Tuning a minibinder against an Escherichia coli DUF4376 protein

The target is a DUF4376 domain-containing protein from Escherichia coli, possibly just one domain of it. Its binding site is a helical surface with a hydrophobic patch surrounded by charged and polar side chains.

Target sequence: TGEKLVITGPGPLPSSVTTEPPGTSADVYRDGQWVTDLSAARGIKNGEINDWRNRMENAGYIMEYNGRKWDYGKATQDRLEPSVTAARAGKLPAEFFWTDAENNDVPMSADELIALSEAVGEAMFKKGLEIHIRQREMKKELAGMDNAGEIMKFTPGWKTT

Starting minibinder, 91 residues: GVEELEKEIKELFDEIDEALKKKEEKVPEEYKEYLEDLEDYKEKFKEEFEYYKNEGPKILSEEELERKYERLISNLKFLLEVIEEVPIEND

Predicted structure:
């Protein structure tokens, strides 16, 4: 966000200087008052949409698979990958297990681990698409706003049901 | 059959590679990370394909292998569609 300039003091001020704080970080000072720059407002909110996307892409999620709840997400898949690679090579350690979302250690054969990895990978792929579709929806909605107050009130997020 | 499904999968990977190449260096900065994620999904699907191509006949019936390939084809078609919708700066 941009730096706000607030000046306090006695006596008259030049018209380019104000004792009144800006209303938003998108405000610019013109002709003795703060006004909102639509381009700056859109830029701020586009940045907030992108930040939201990054948080959702890096979040953890839970899915149901074969009667159990399992974590998925980029961090989970990174931890899973070396074991799946070993499983595919016929080198998974004996008595291997993977921990479900309810903290149960679940014994896994190579075939079971590979199947789980396919399910969590597909879940993350589809979640990633949901995130990007929502990002595009929000950017389209924002672009259709021509009221700076409406723009600055926009809050990125999933649609409420 | 299996051979027809494998041919379709290979063709989809070629189309996906071409689509990714068209996007390379032309996407807005805000979409670069997303395009990298899409490439990572492609690589995961490729590992899945290679695994089942090499090991599938040993551990699955023909019908089971076909179902794995049909699922993969569905995912690859979806991935291709998503890649093609990524904007580029000169579009």

The binder begins with its second and third helices against this site. Its Tyr41, Phe45, Phe78, Leu79 and Val82 cover the patch at target Phe125 and Leu129, while its Lys68 and Arg71 meet the acidic pair of target Glu118 and Glu122.

Each candidate mutates the best binder so far, called the reference. All structures and binding effects here are computed, and however plausible, none has been measured.

Is it true that mutating Lys44 to Arg would leave binding unaffected?

Result: No, predicted binding rises sharply. On the binder's second helix, the lysine has no stable partner, whereas arginine grazes target Gln77. Elsewhere, binder Tyr31 settles against target Gln135, and binder Asn75 gains a hydrogen bond to target Glu122. The light direct contact hardly explains so large a gain, which may reflect better seating overall. Arg44 joins the reference.

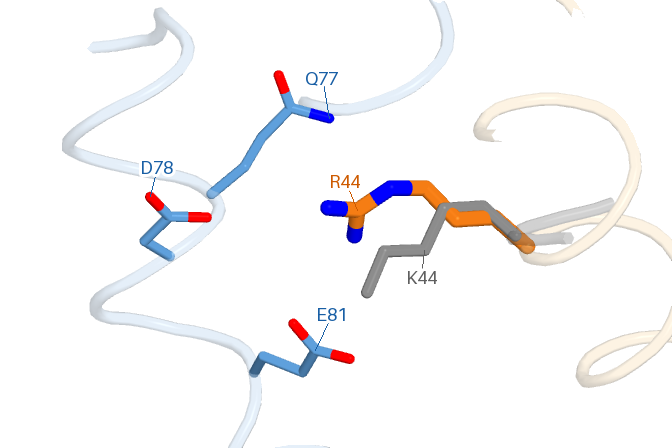
Lys44 to Arg, with the old side chain in gray, the new one in orange, and target Gln77, Asp78 and Glu81 in blue. Dashes in these pictures mark polar contacts in a single prediction; a bond that most other predictions lack is treated as absent in the text.

Does the candidate with Phe45 to Gly and Lys68 to Glu retain less affinity than the reference?

Result: Yes, it is predicted to retain far less. In the reference, binder Phe45 rests on target Phe125, and binder Lys68 forms a salt bridge with target Glu118. The candidate has no reliable modelled placement. Glycine removes a ring and can loosen a helix, while glutamate puts acid opposite acid, so either mutation could be responsible.

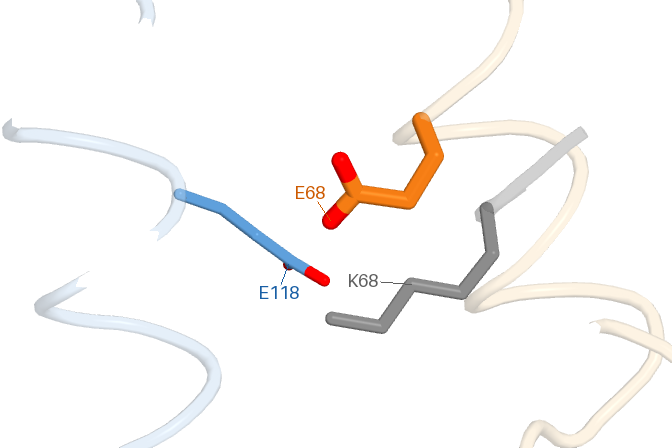
Lys68 to Glu, shown with target Glu118.

Would you expect Tyr34 to His to help this binder engage the target?

Result: No, it is expected to hinder engagement greatly. This second-helix tyrosine lies against target His132. Histidine keeps that contact and adds a hydrogen bond to the same residue, so the contacts do not explain the drop. Perhaps the smaller ring fills the space less well.

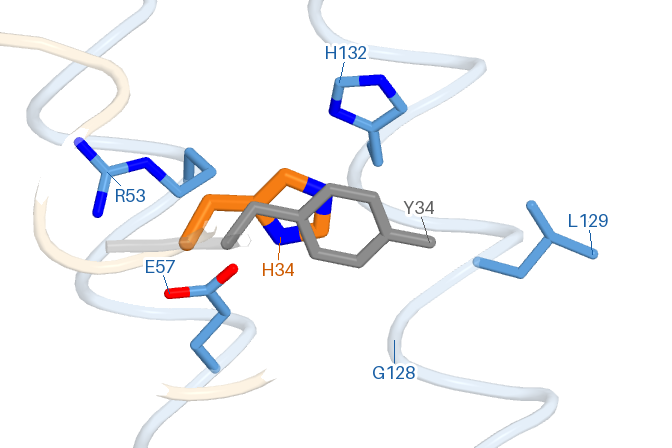
Tyr34 to His among target Arg53, Glu57, Gly128, Leu129 and His132.

Relative to the reference, is the Glu30 to Asp candidate a tighter or a looser binder?

Result: Much looser, by prediction. The shorter acid on the second helix keeps the salt bridge to target Lys139 and adds a hydrogen bond to target Asn50. However, binder Tyr31, Glu47 and Pro87 lose their respective contacts with target Gln135, Arg88 and Arg136. Holding the bridge with less reach may pull the binder out of position.

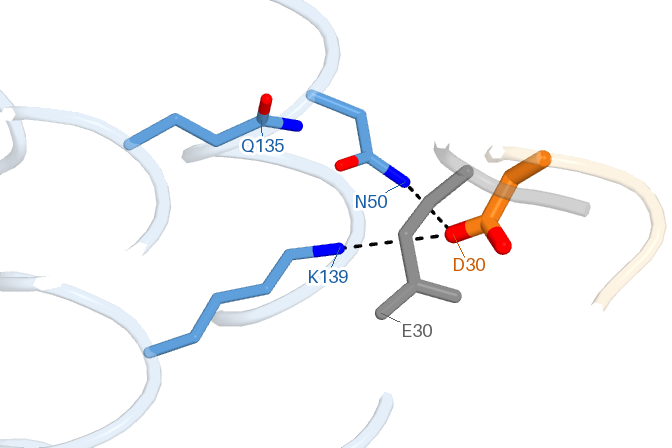
Glu30 to Asp beside target Asn50, Gln135 and Lys139.

Would Glu30 to Ile be a step backward for this binder?

Result: Yes, computed binding worsens greatly. Isoleucine cannot reproduce glutamate's salt bridge with target Lys139, and no trustworthy bound arrangement emerges. A branched hydrocarbon seems a poor match for this polar edge of the site.

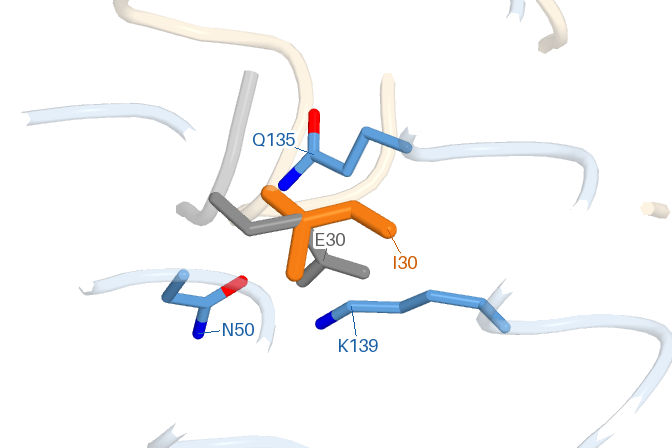
Glu30 to Ile with target Asn50, Gln135 and Lys139.

How does Leu38 to Phe rate as a change to binding?

Result: Very harmful, the prediction suggests. On the second helix, leucine only brushes target Phe125. Phenylalanine presses on target Leu129 instead, and the binder shifts. Some new packing appears, but binder Tyr31 leaves target His132 and Gln135, and binder Asp37 loses its salt bridge to target Lys74. The ring probably acts as a wedge.

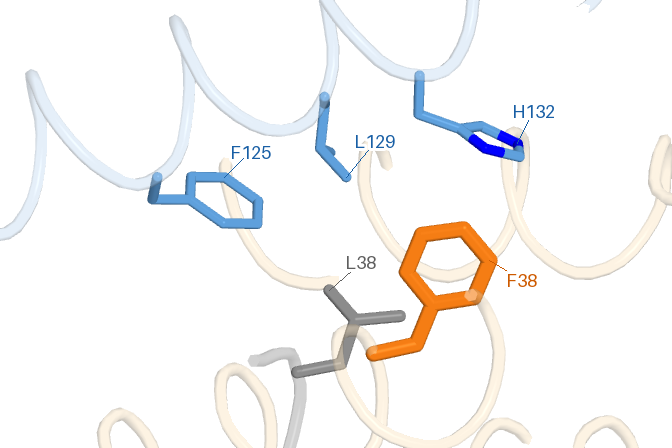
Leu38 to Phe near target Phe125, Leu129 and His132.

Is it true that Glu85 to Asp would make no difference to binding?

Result: No, modelled binding rises. On the third helix, Glu85 makes a backbone hydrogen bond with target Arg136. Aspartate keeps it and adds a salt bridge to that arginine, while binder Glu30 gains packing against target Lys139. Here the shorter acid appears to position its charge better. Asp85 is carried forward alongside Arg44.

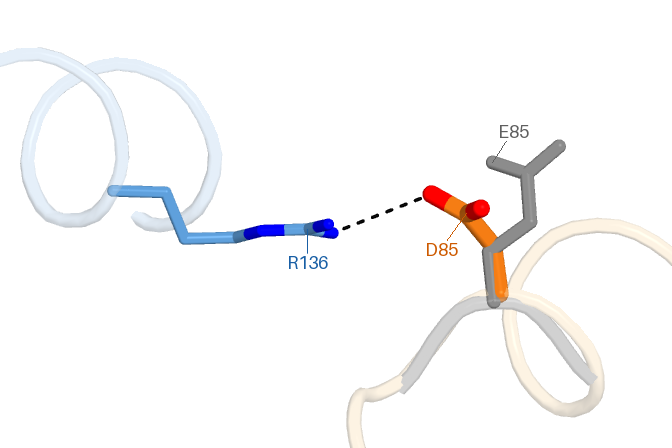
Glu85 to Asp beside target Arg136.

Does the Asp37 to Asn candidate hold less affinity than the reference?

Result: Yes, its predicted affinity is far lower. On the second helix, Asp37 sits near the like charge of target Glu57 but also pairs with target Lys74. A neutral amide would remove both repulsion and salt bridge, and the candidate cannot be placed with confidence. The attraction seems to matter more.

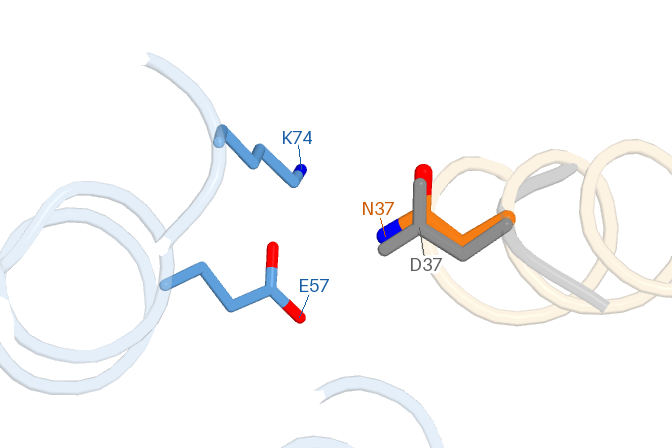
Asp37 to Asn, laid onto the earlier design's pose, with target Glu57 and Lys74.

Would you expect Tyr41 to His to improve engagement with the target?

Result: No, modelled engagement suffers badly. From the second helix, Tyr41 lies against target Met124 and Phe125 and hydrogen bonds to the Met124 backbone. Histidine yields no convincing complex, probably because it is too short and polar to do both jobs.

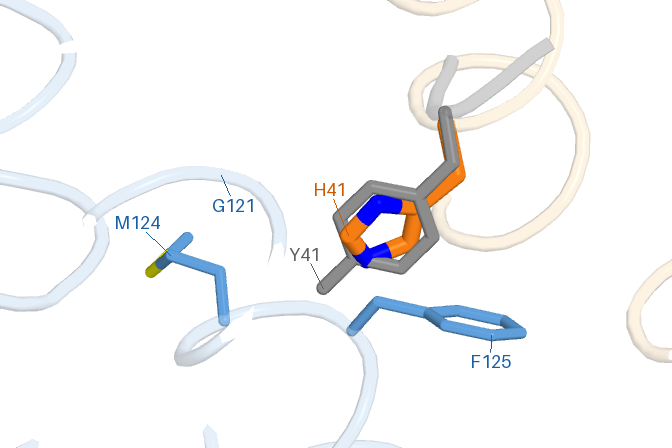
Tyr41 to His with target Gly121, Met124 and Phe125.

Compared with the reference, do Arg44 to Trp and Asp85 to Glu together make a tighter or a looser binder?

Result: Far looser, as computed. Tryptophan touches target Gln77, as the arginine does, while Glu85 keeps the backbone hydrogen bond to target Arg136 but forfeits the salt bridge. Binder Tyr34 also leaves target Gly128, and binder Val82 leaves target Phe125. Undoing the earlier gain at position 85 likely contributes, but tryptophan's share is not isolated.

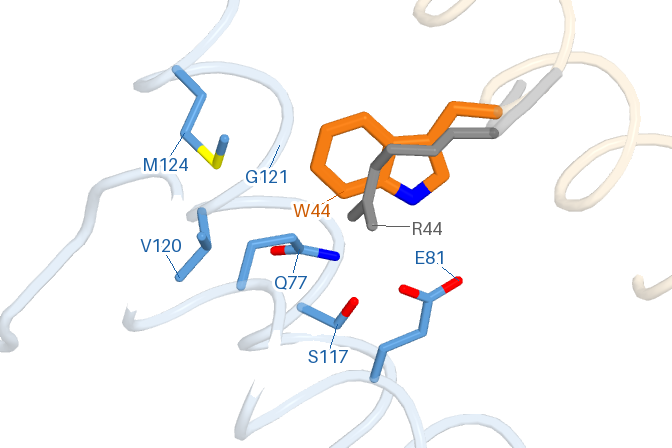
Arg44 to Trp among target Gln77, Glu81, Ser117, Val120, Gly121 and Met124.

Would Phe78 to Pro set this binder back?

Result: Yes, predicted binding falls steeply. Phe78 reaches from the third helix to cover target Phe125 and Leu129, and with proline the binder's position becomes uncertain. Proline removes the aromatic surface and tends to disrupt helices, and both effects may count.

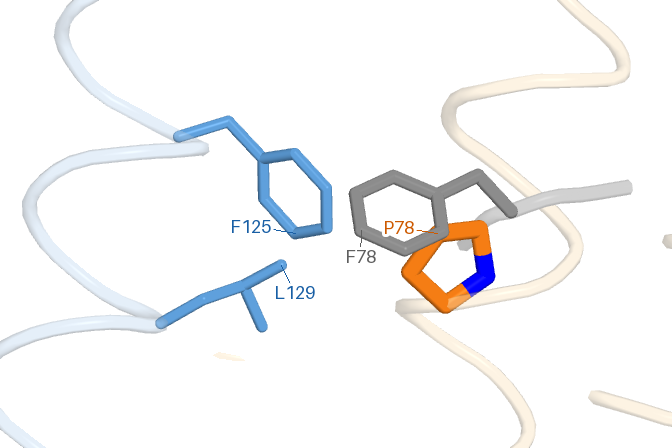
Phe78 to Pro opposite target Phe125 and Leu129.

How does Glu30 to Asp rate now that the reference carries Asp85?

Result: Again very harmful, by prediction. The salt bridge to target Lys139 survives, but the packing against that lysine disappears, and binder Tyr34 loses touch with target Gly128. Two similar outcomes suggest that this position needs length as well as charge.

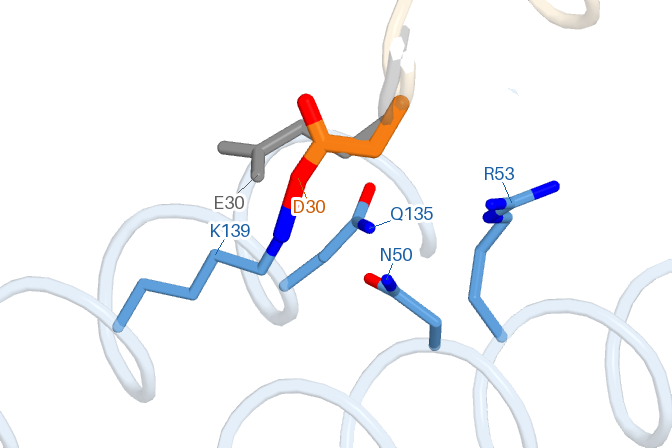
Glu30 to Asp with target Asn50, Arg53, Gln135 and Lys139.

Is it true that Tyr34 to Gln would leave binding unchanged?

Result: No, computed binding drops a long way. Glutamine trades the ring's packing against target Gly128 and His132 for a hydrogen bond to His132 and contact with target Arg53. Other contacts come and go, with the salt bridge from binder Glu33 to target Arg53 among the losses. As with histidine, a new hydrogen bond apparently cannot replace tyrosine's fit.

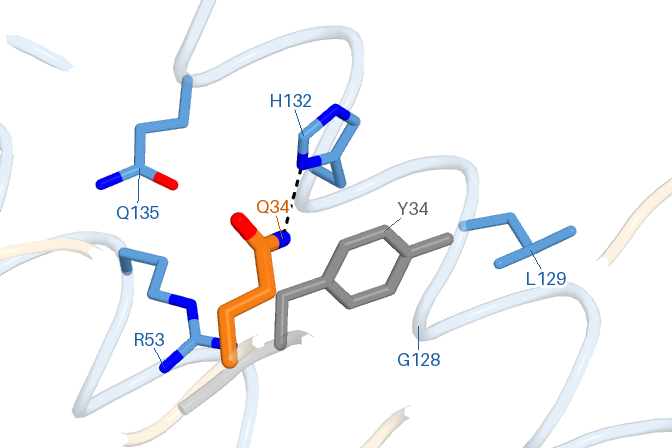
Tyr34 to Gln among target Arg53, Gly128, Leu129, His132 and Gln135.

Does the Glu33 to Val candidate retain less affinity than the reference?

Result: No, it is predicted to retain about the same. This second-helix glutamate lies along target Arg53 and forms a salt bridge with it, whereas valine only skims target Arg53 and Glu57. Binder Glu30 gains backbone hydrogen bonds with target Arg53 and Gln135, which may offset the loss. The reference keeps Glu33.

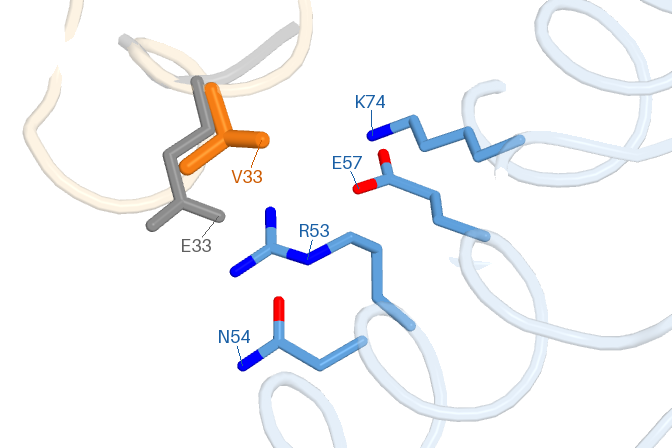
Glu33 to Val near target Arg53, Asn54, Glu57 and Lys74.

Would you expect Tyr34 to Phe to help the binder hold the target?

Result: No, the modelled hold is much weaker. Phenylalanine still meets target His132 but no longer target Gly128. Binder Glu30 and Tyr31 lose packing against target Lys139 and Gln135, respectively, and the bridge from binder Asp37 to target Lys74 breaks. Only a hydroxyl has been removed, so the whole tyrosine seems to matter for seating this helix.

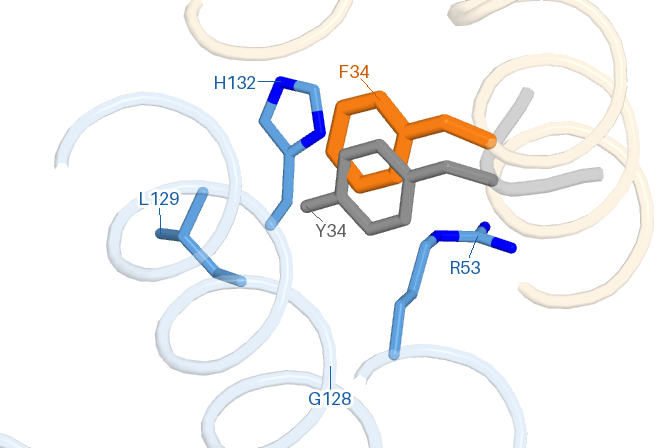
Tyr34 to Phe with target Arg53, Gly128, Leu129 and His132.

Relative to the reference, is the candidate with Glu33 to Ser and Glu48 to Gln tighter or looser?

Result: Tighter, according to the prediction. Ser33 replaces the salt bridge to target Arg53 with hydrogen bonds to both target Arg53 and Glu57. Further along the second helix, Gln48 stays against target Glu118 without the former like-charge repulsion. Binder Glu30 gains the backbone hydrogen bonds also seen with Val33, and binder Tyr34 reaches target Leu129. Both mutations make chemical sense, though neither can be credited alone, and both are kept.

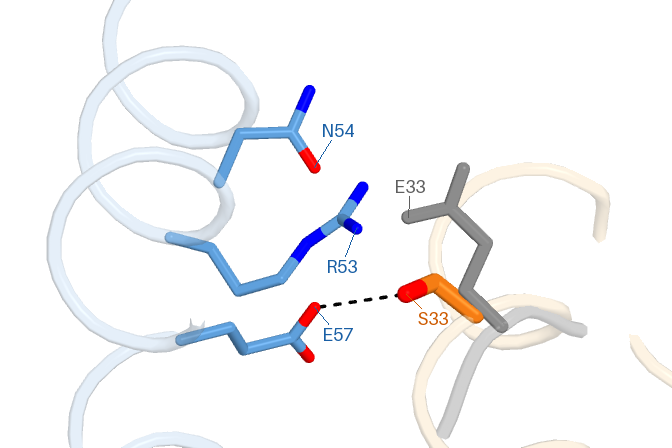
Glu33 to Ser beside target Arg53, Asn54 and Glu57.

The best design overall therefore combines Glu33 to Ser, Lys44 to Arg, Glu48 to Gln and Glu85 to Asp. It is predicted to bind far better than the starting design, with a confidently modelled interface.

Final sequence: GVEELEKEIKELFDEIDEALKKKEEKVPEEYKSYLEDLEDYKERFKEQFEYYKNEGPKILSEEELERKYERLISNLKFLLEVIEDVPIEND

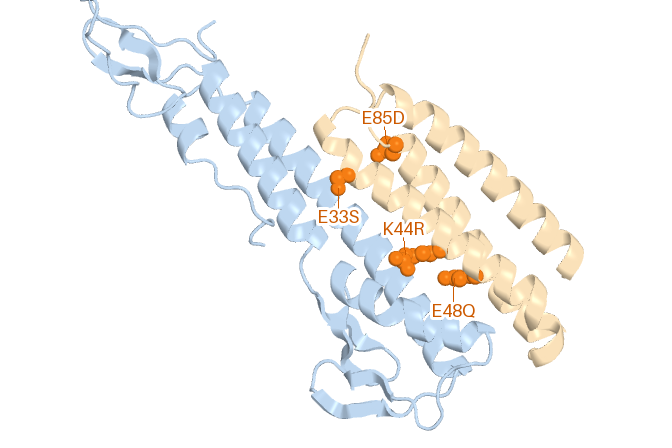
The whole final complex, with the target in pale blue, the binder in pale orange and the side chains that differ from the start as orange spheres.

So what does this target want? At the center, the predictions favor hydrophobic cover for target Met124, Phe125 and Leu129, supplied by binder Tyr41, Phe45, Phe78, Leu79 and Val82, with a modest leucine at position 38. At binder position 34, facing target Gly128 and His132, they prefer tyrosine to histidine, glutamine and even phenylalanine.

Around that center, they favor complementary charges with suitable reach: a long acid at binder position 30 near target Lys139, and short acids at 37 and 85 for target Lys74 and Arg136. Arginine suits position 44, where it pairs with target Glu81 in the final model. The acidic target Glu118 and Glu122 are met by the binder's basic Lys68 and Arg71 and neutral Gln48, Tyr52 and Asn75. Binder position 33 is more tolerant, with serine favored in combination with Gln48.

The predictions argue against extra bulk at binder position 38, histidine at 41, proline at 78, a neutral amide at 37, and a shorter or hydrophobic residue at 30. They also disfavor removing the ring at 45 together with reversing the charge at 68. Throughout, they favor additions that leave the surrounding interface seated, since a new hydrogen bond can come at the price of several contacts elsewhere.